# Minibinder replacements against an ASCH domain-containing protein

Target, an ASCH domain-containing protein: MIPQIPLKYRDAERWSFGDTESSADELAKRVIAGTKTATCSNLDDDPEPEPGEIFVVVDGRNNPVCAVQLTEVKQVPFDQVTEQHAWEEGEGDRTLAYWRAEHQRFFEEYEMFEPTMPLLLMKFRMIEKF

Starting minibinder, 64 residues: LKLRAKRVLSREIAAVARRLVRREGVPADGIRSEGYLPYENFLRLSPRVQAIIRRFFVLDEDDR

Structure prediction before any mutation:
Amino acid sequence: MIPQIPLKYRDAERWSFGDTESSADELAKRVIAGTKTATCSNLDDDPEPEPGEIFVVVDGRNNPVCAVQLTEVKQVPFDQVTEQHAWEEGEGDRTLAYWRAEHQRFFEEYEMFEPTMPLLLMKFRMIEKF
Amino acid sequence: LKLRAKRVLSREIAAVARRLVRREGVPADGIRSEGYLPYENFLRLSPRVQAIIRRFFVLDEDDR
């Protein structure tokens, strides 16, 4: 059976988490399980998403798996990210140490990392499983 | 003619890609989770940033 997006979410922006098929599969499962309720990105020139905005999470094969609704958006420097955020982002063992190591490595790969770099932190909740 | 994302991008990857592209003075408005990059804009990028873009985007000859 091919998963279908309910009509009311048809135009919602798709979200993937992770940069490989397997990580996107794993992190989508963590969203559905309630383990992952947050994400982050570097700050860029694009308009920030707004609380209330709805996104469709996809797995590593672009299959829609659930709808989530953004509940909080804030700018936080990398070195001020908290244990609570790392837990909510729900990646790896959910510790701040893991979060810091992986995100520093990620940003260093793209020559962006500074300890005070601003990040956009986004919280969300799942509103419908497909 | 454009490049299109191979898969839905993570928000982290899309934001990085936009920053790298804009840092070289090239428009990046189409770089989103399901977005695109016009081929003429891709050609303006340094070889390093081109290589990064090719990890996530492919040439899309379909005009739809």

The site spanned the target's R14–E21 stretch, the strand and acidic loop from S41 to D46, and a largely hydrophobic patch around F106, Y110 and M112. The binder met it mainly through helix 1 and the preceding loop, with further contacts from a middle loop and helix 3. All structures and binding outcomes here were predicted computationally rather than measured.

Each candidate was compared with the parent sequence, the best design up to that point. Replacements always refer to binder residues.

## 1. R32->H

R32->H left predicted affinity about the same. In the binder's middle loop, R32 had formed a salt bridge with target D46, whereas histidine made no steady contact. The bridge appeared dispensable, and the parent sequence was kept.

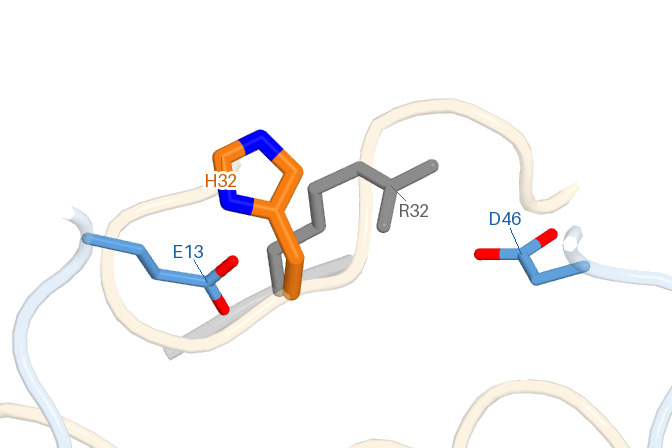
R32->H beside target E13 and D46, with the old side chain gray, the new one orange and target residues blue. Only one of the repeated predictions is pictured each time, with dashes for its possible hydrogen bonds; the text goes by what most predictions agree on, which may be fewer bonds.

## 2. R32->K

R32->K was also computed to be neutral. Lysine kept the positive charge but did not reproduce the bridge to target D46, again suggesting that little depended on it. R32 stayed.

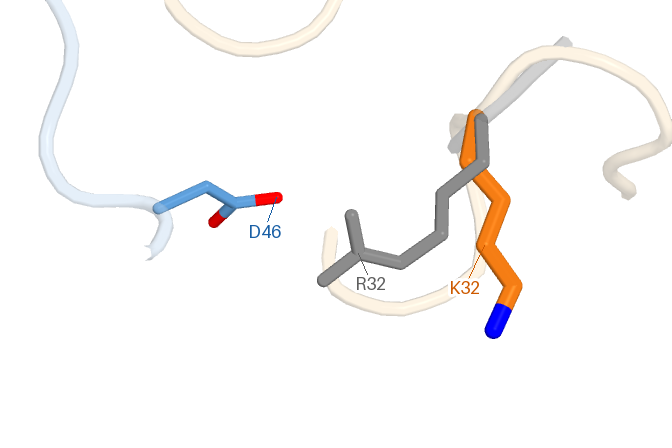
R32->K with target D46.

## 3. V16->Y and S33->Y

V16->Y with S33->Y gave a much poorer predicted binder. In helix 1, V16 had packed against target F106, F107, Y110 and M112, and its backbone had hydrogen-bonded to N42. Tyrosine bonded to the Y110 backbone but lost N42 and both phenylalanines, perhaps because its ring was too bulky. In the middle loop, Y33 traded a hydrogen bond to the target R14 backbone for packing on E13 and R14. Neither replacement was kept.

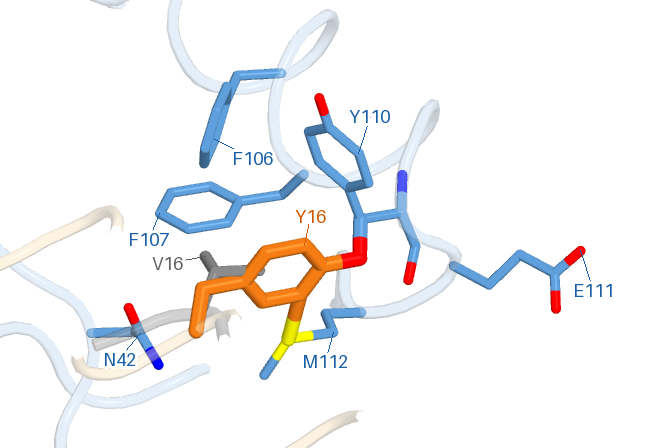
V16->Y with target N42, F106, F107 and Y110–M112.

## 4. V16->I and S33->R

Predicted affinity was lower with V16->I and S33->R. Isoleucine preserved valine's contacts. R33 lost the backbone bond to target R14 and only grazed D11 and E13, while binder E34 lost its salt bridge to R14. The contacts pointed toward the loop, although the two effects could not be separated.

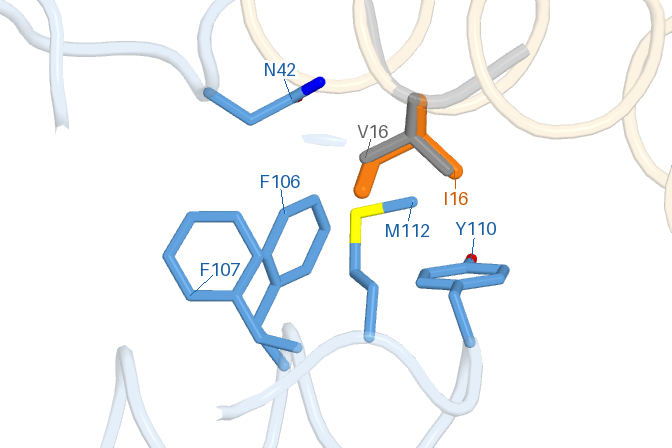
V16->I with target N42, F106, F107, Y110 and M112.

## 5. V8->A and R18->Y

The combination of V8->A and R18->Y was computed to be unfavorable. V8, just before helix 1, had packed against target R14, W15, S16, V58 and N62; the smaller alanine merely brushed N62. In helix 1, Y18 packed on the acidic loop and hydrogen-bonded to target D45, but gave up arginine's salt bridges to D44 and D46. Either loss could have contributed.

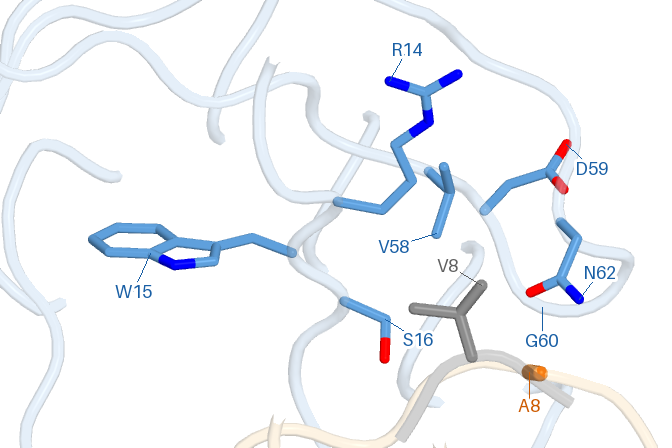
V8->A with target R14–S16, V58–G60 and N62.

## 6. L20->W

L20->W made little difference to predicted binding. Leucine in helix 1 had rested on target Y110 and M112; tryptophan packed on E111 and M112 and bonded to the Y110 backbone. Binder R11 and E12 gained hydrogen bonds while V8 lost packing, so gains and losses may have cancelled. L20 was retained.

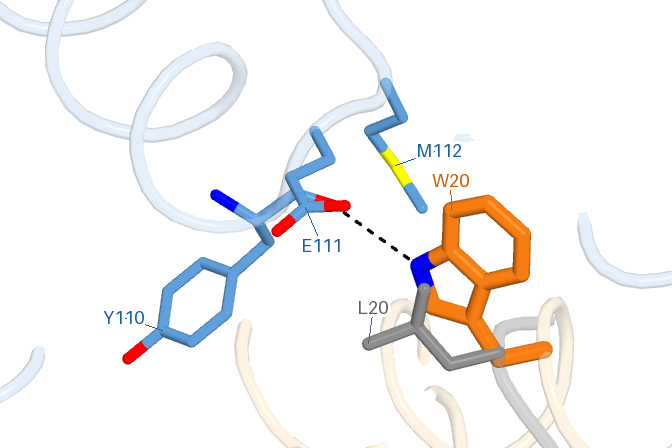
L20->W with target Y110, E111 and M112.

## 7. R7->M and V16->N

With R7->M and V16->N, predicted affinity was far lower. In the loop before helix 1, M7 kept arginine's contact with target T20 but lost E21. N16 hydrogen-bonded to target N42 yet no longer packed on F106, and binder A15 lost its own bond to N42. A polar amide plausibly suited this hydrophobic patch poorly, though removing a positive charge near E21 may also have mattered.

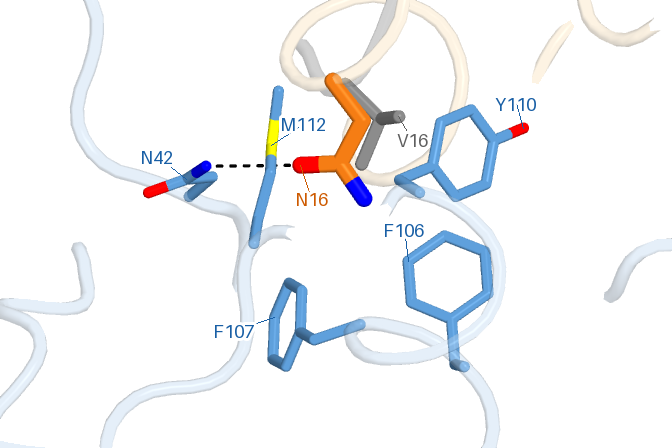
V16->N with target N42, F106, F107, Y110 and M112.

## 8. V16->M

V16->M produced a better predicted binder and was carried into the parent sequence. Methionine kept the backbone bond to target N42 and the packing on F106, Y110 and M112, though not F107. Binder E12 also gained a hydrogen bond to target H103. A flexible, unbranched hydrophobic chain may have fitted the patch more comfortably than valine.

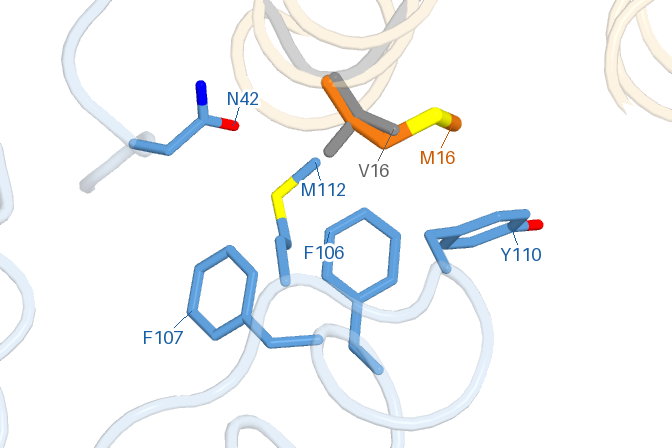
V16->M with target N42, F106, F107, Y110 and M112.

## 9. R48->K

Predicted affinity was essentially unchanged by R48->K. From helix 3, lysine packed on target E111 and formed a salt bridge with it, just as arginine had. Either positive side chain seemed adequate, and R48 stayed.

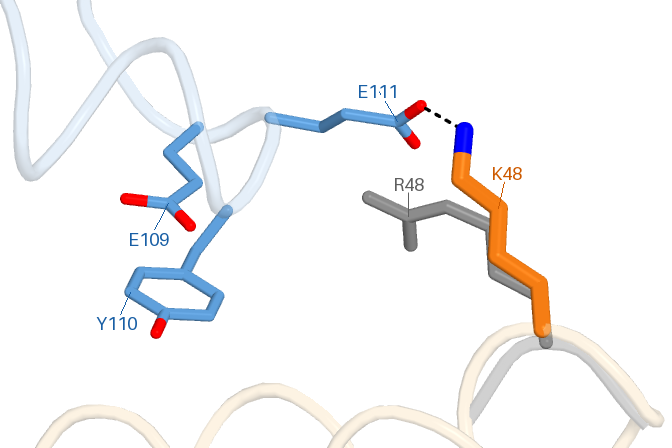
R48->K with target E109, Y110 and E111.

## 10. R23->V

R23->V was computed to be neither favorable nor unfavorable. This helix 1 arginine had only skimmed target E111, and valine made no lasting contact, consistent with a position at the edge of the interface. The parent sequence stood.

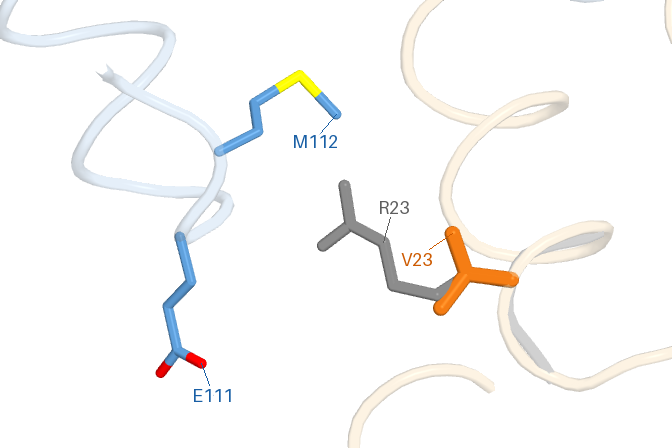
R23->V with target E111 and M112.

## 11. E12->T and A15->I

Pairing E12->T with A15->I, both in helix 1, lowered predicted affinity. E12 had packed on target C40 and F106 and bonded to H103, despite lying near the like-charged E89. Threonine packed on S41, F106 and F107 without that bond. I15 pressed against target N42, L43 and D44, and binder positions 15 and 16 both lost their backbone bonds to N42. The added packing apparently did not compensate.

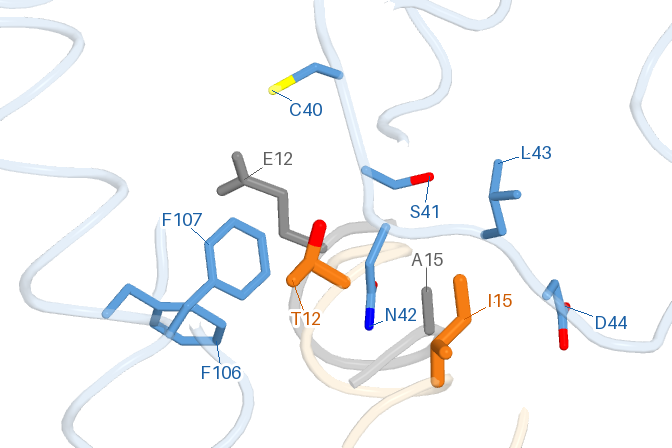
E12->T and A15->I with target C40–D44, F106 and F107.

## 12. E12->L and F56->M

The candidate carrying E12->L and F56->M was a far poorer predicted binder. Leucine removed the like-charge pairing with target E89 and packed on S41, F106 and F107, but could not hydrogen-bond to H103. In helix 3, methionine lost phenylalanine's faint contacts with target D19 and Y110. The missing H103 bond was one possible cause; altered packing within the binder was another.

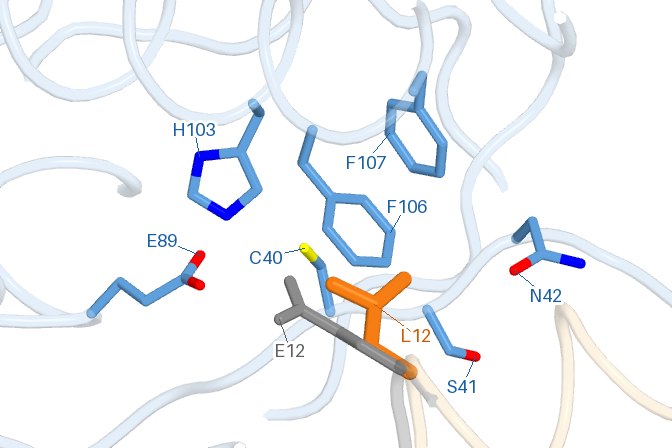
E12->L with target C40–N42, E89, H103, F106 and F107.

## 13. E12->K and A15->H

E12->K together with A15->H was computed to be unfavorable. Lysine reversed the charge near target E89, but simply packed on F106 and F107, without the H103 bond. H15 bonded to the target N42 backbone and touched D44, while binder M16 lost its backbone bond to N42. New salt bridges from binder R18 and R22 to target D45 did not rescue the candidate.

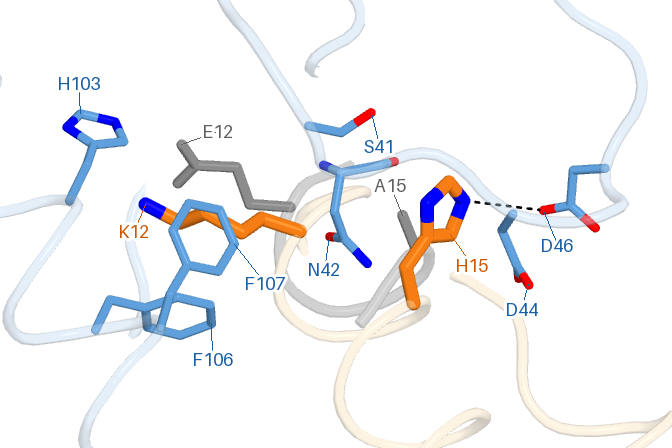
E12->K and A15->H with target S41, N42, D44, D46, H103, F106 and F107.

## 14. E12->F and R18->H

Predicted affinity fell sharply with E12->F and R18->H. Phenylalanine packed against target C40, S41, H103, F106 and F107, but offered no hydrogen bond. H18 touched target D44–D46 and bonded to D46 without replacing arginine's salt bridges, and binder R22 lost its bridge to D46. Polar pairing seemed to matter more than extra packing, though neither replacement was tested alone.

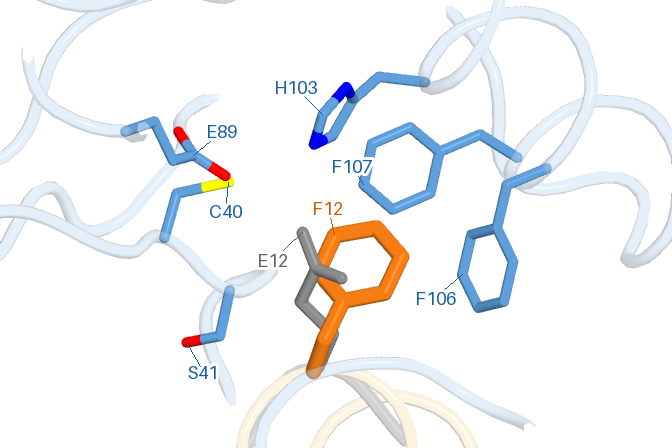
E12->F with target C40, S41, E89, H103, F106 and F107.

## 15. R19->F and R23->Y

R19->F with R23->Y raised predicted affinity, and both entered the parent sequence. In helix 1, F19 packed on target M112 as arginine had, while Y23 lost the marginal touch on E111. An aromatic ring may have been a better partner for methionine, but the contacts did not explain the gain or assign it to either replacement.

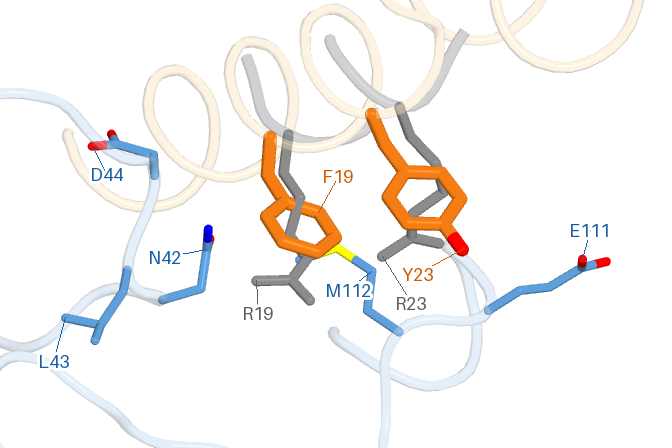
R19->F and R23->Y with target N42–D44, E111 and M112.

## 16. Y23->M and S33->G

Y23->M and S33->G were jointly computed to be favorable, and both were carried forward. Neither residue at position 23 held a steady target contact. Glycine gave up serine's bond to the target R14 backbone and lay lightly against R14 and W15. Binder V8 gained packing on target W15, and L9 formed a backbone hydrogen bond with S16. Removing a side chain may have let these loops settle, although M23 could also have contributed.

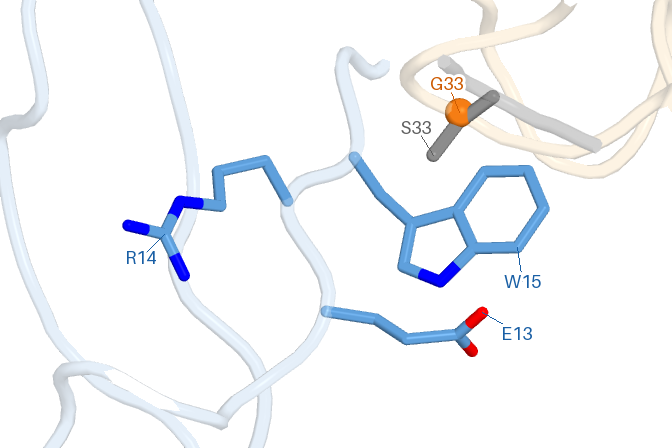
S33->G with target E13, R14 and W15.

## 17. A15->I

On its own, A15->I gave a much poorer predicted binder. Isoleucine packed on target S41, N42 and D44 but lost alanine's backbone bond to N42, and binder R18 lost its packing on D44 and D46. The branched side chain probably crowded a close approach of helix 1 to the target, consistent with the earlier candidates that enlarged this position.

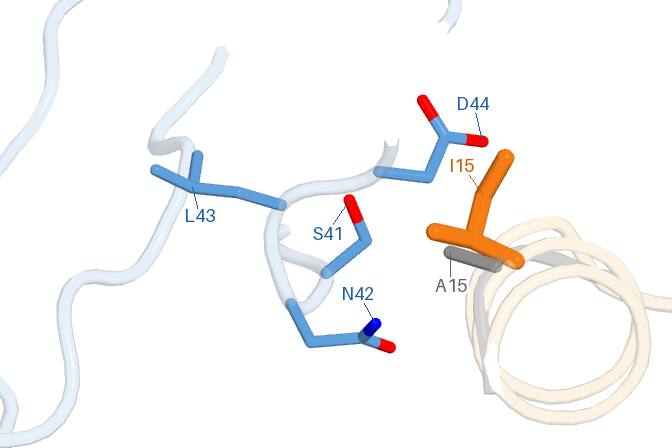
A15->I with target S41–D44.

## 18. G30->D and G33->P

Predicted affinity was lower with G30->D and G33->P, so both were dropped. In the middle loop, position 30 had no steady target contact before or after. Proline packed on target E13 in place of glycine's light touch on R14 and W15, and binder R11 and A14 lost their packing on W15. Replacing either glycine could have restricted the loop's shape.

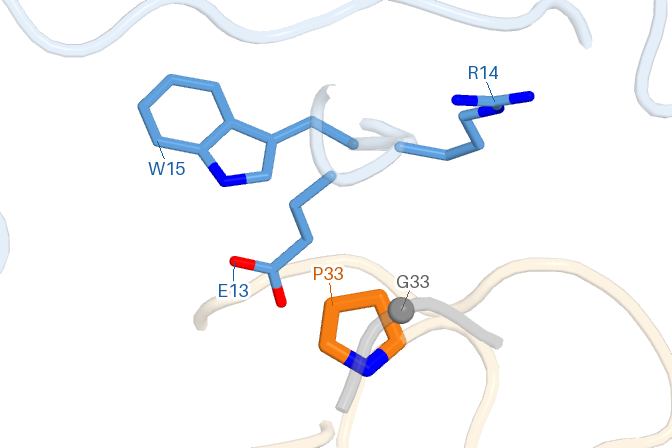
G33->P with target E13, R14 and W15.

## The resulting design

The best design came from candidate 16: LKLRAKRVLSREIAAMARFLVRMEGVPADGIRGEGYLPYENFLRLSPRVQAIIRRFFVLDEDDR

It differed from the start by V16->M, R19->F, R23->M and S33->G. It was a far better predicted binder, and its interface was modelled with confidence.

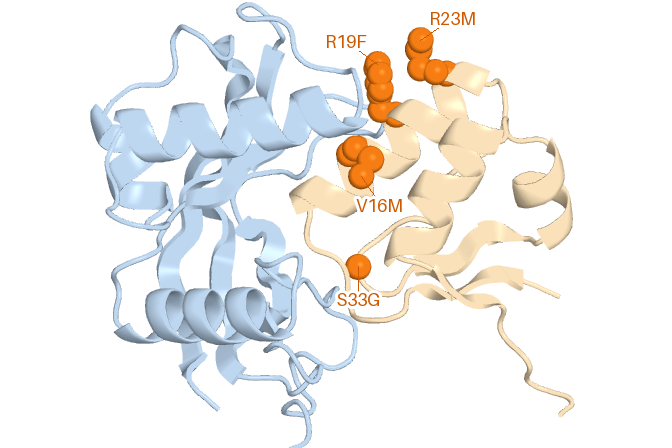
The whole final complex, with the target pale blue, the binder pale orange and side chains that differ from the start as orange spheres.

## What the predictions favored

The predictions favored a helix lying close to target N42, with backbone hydrogen bonds from binder positions 15 and 16. Position 15 did best as a small alanine. Position 16 did best as methionine, packed against target F106, Y110 and M112, with binder F19, L20, I52 and F56 extending the hydrophobic cover.

Around that core, the preferred designs kept binder V8 against target W15 and V58, E12 bonded to H103, and R18 paired with D44 and D46, and they placed glycine at 33. Evidence for these choices came only from paired replacements. Binder positions 20, 23, 32 and 48 tolerated the single replacements tried.

The clearest thing to avoid was bulk at position 15. Tyrosine or asparagine at 16, a larger residue or proline at 33, and removal of V8, E12 or R18 also accompanied lower predicted affinity, even where the new side chain touched more of the target.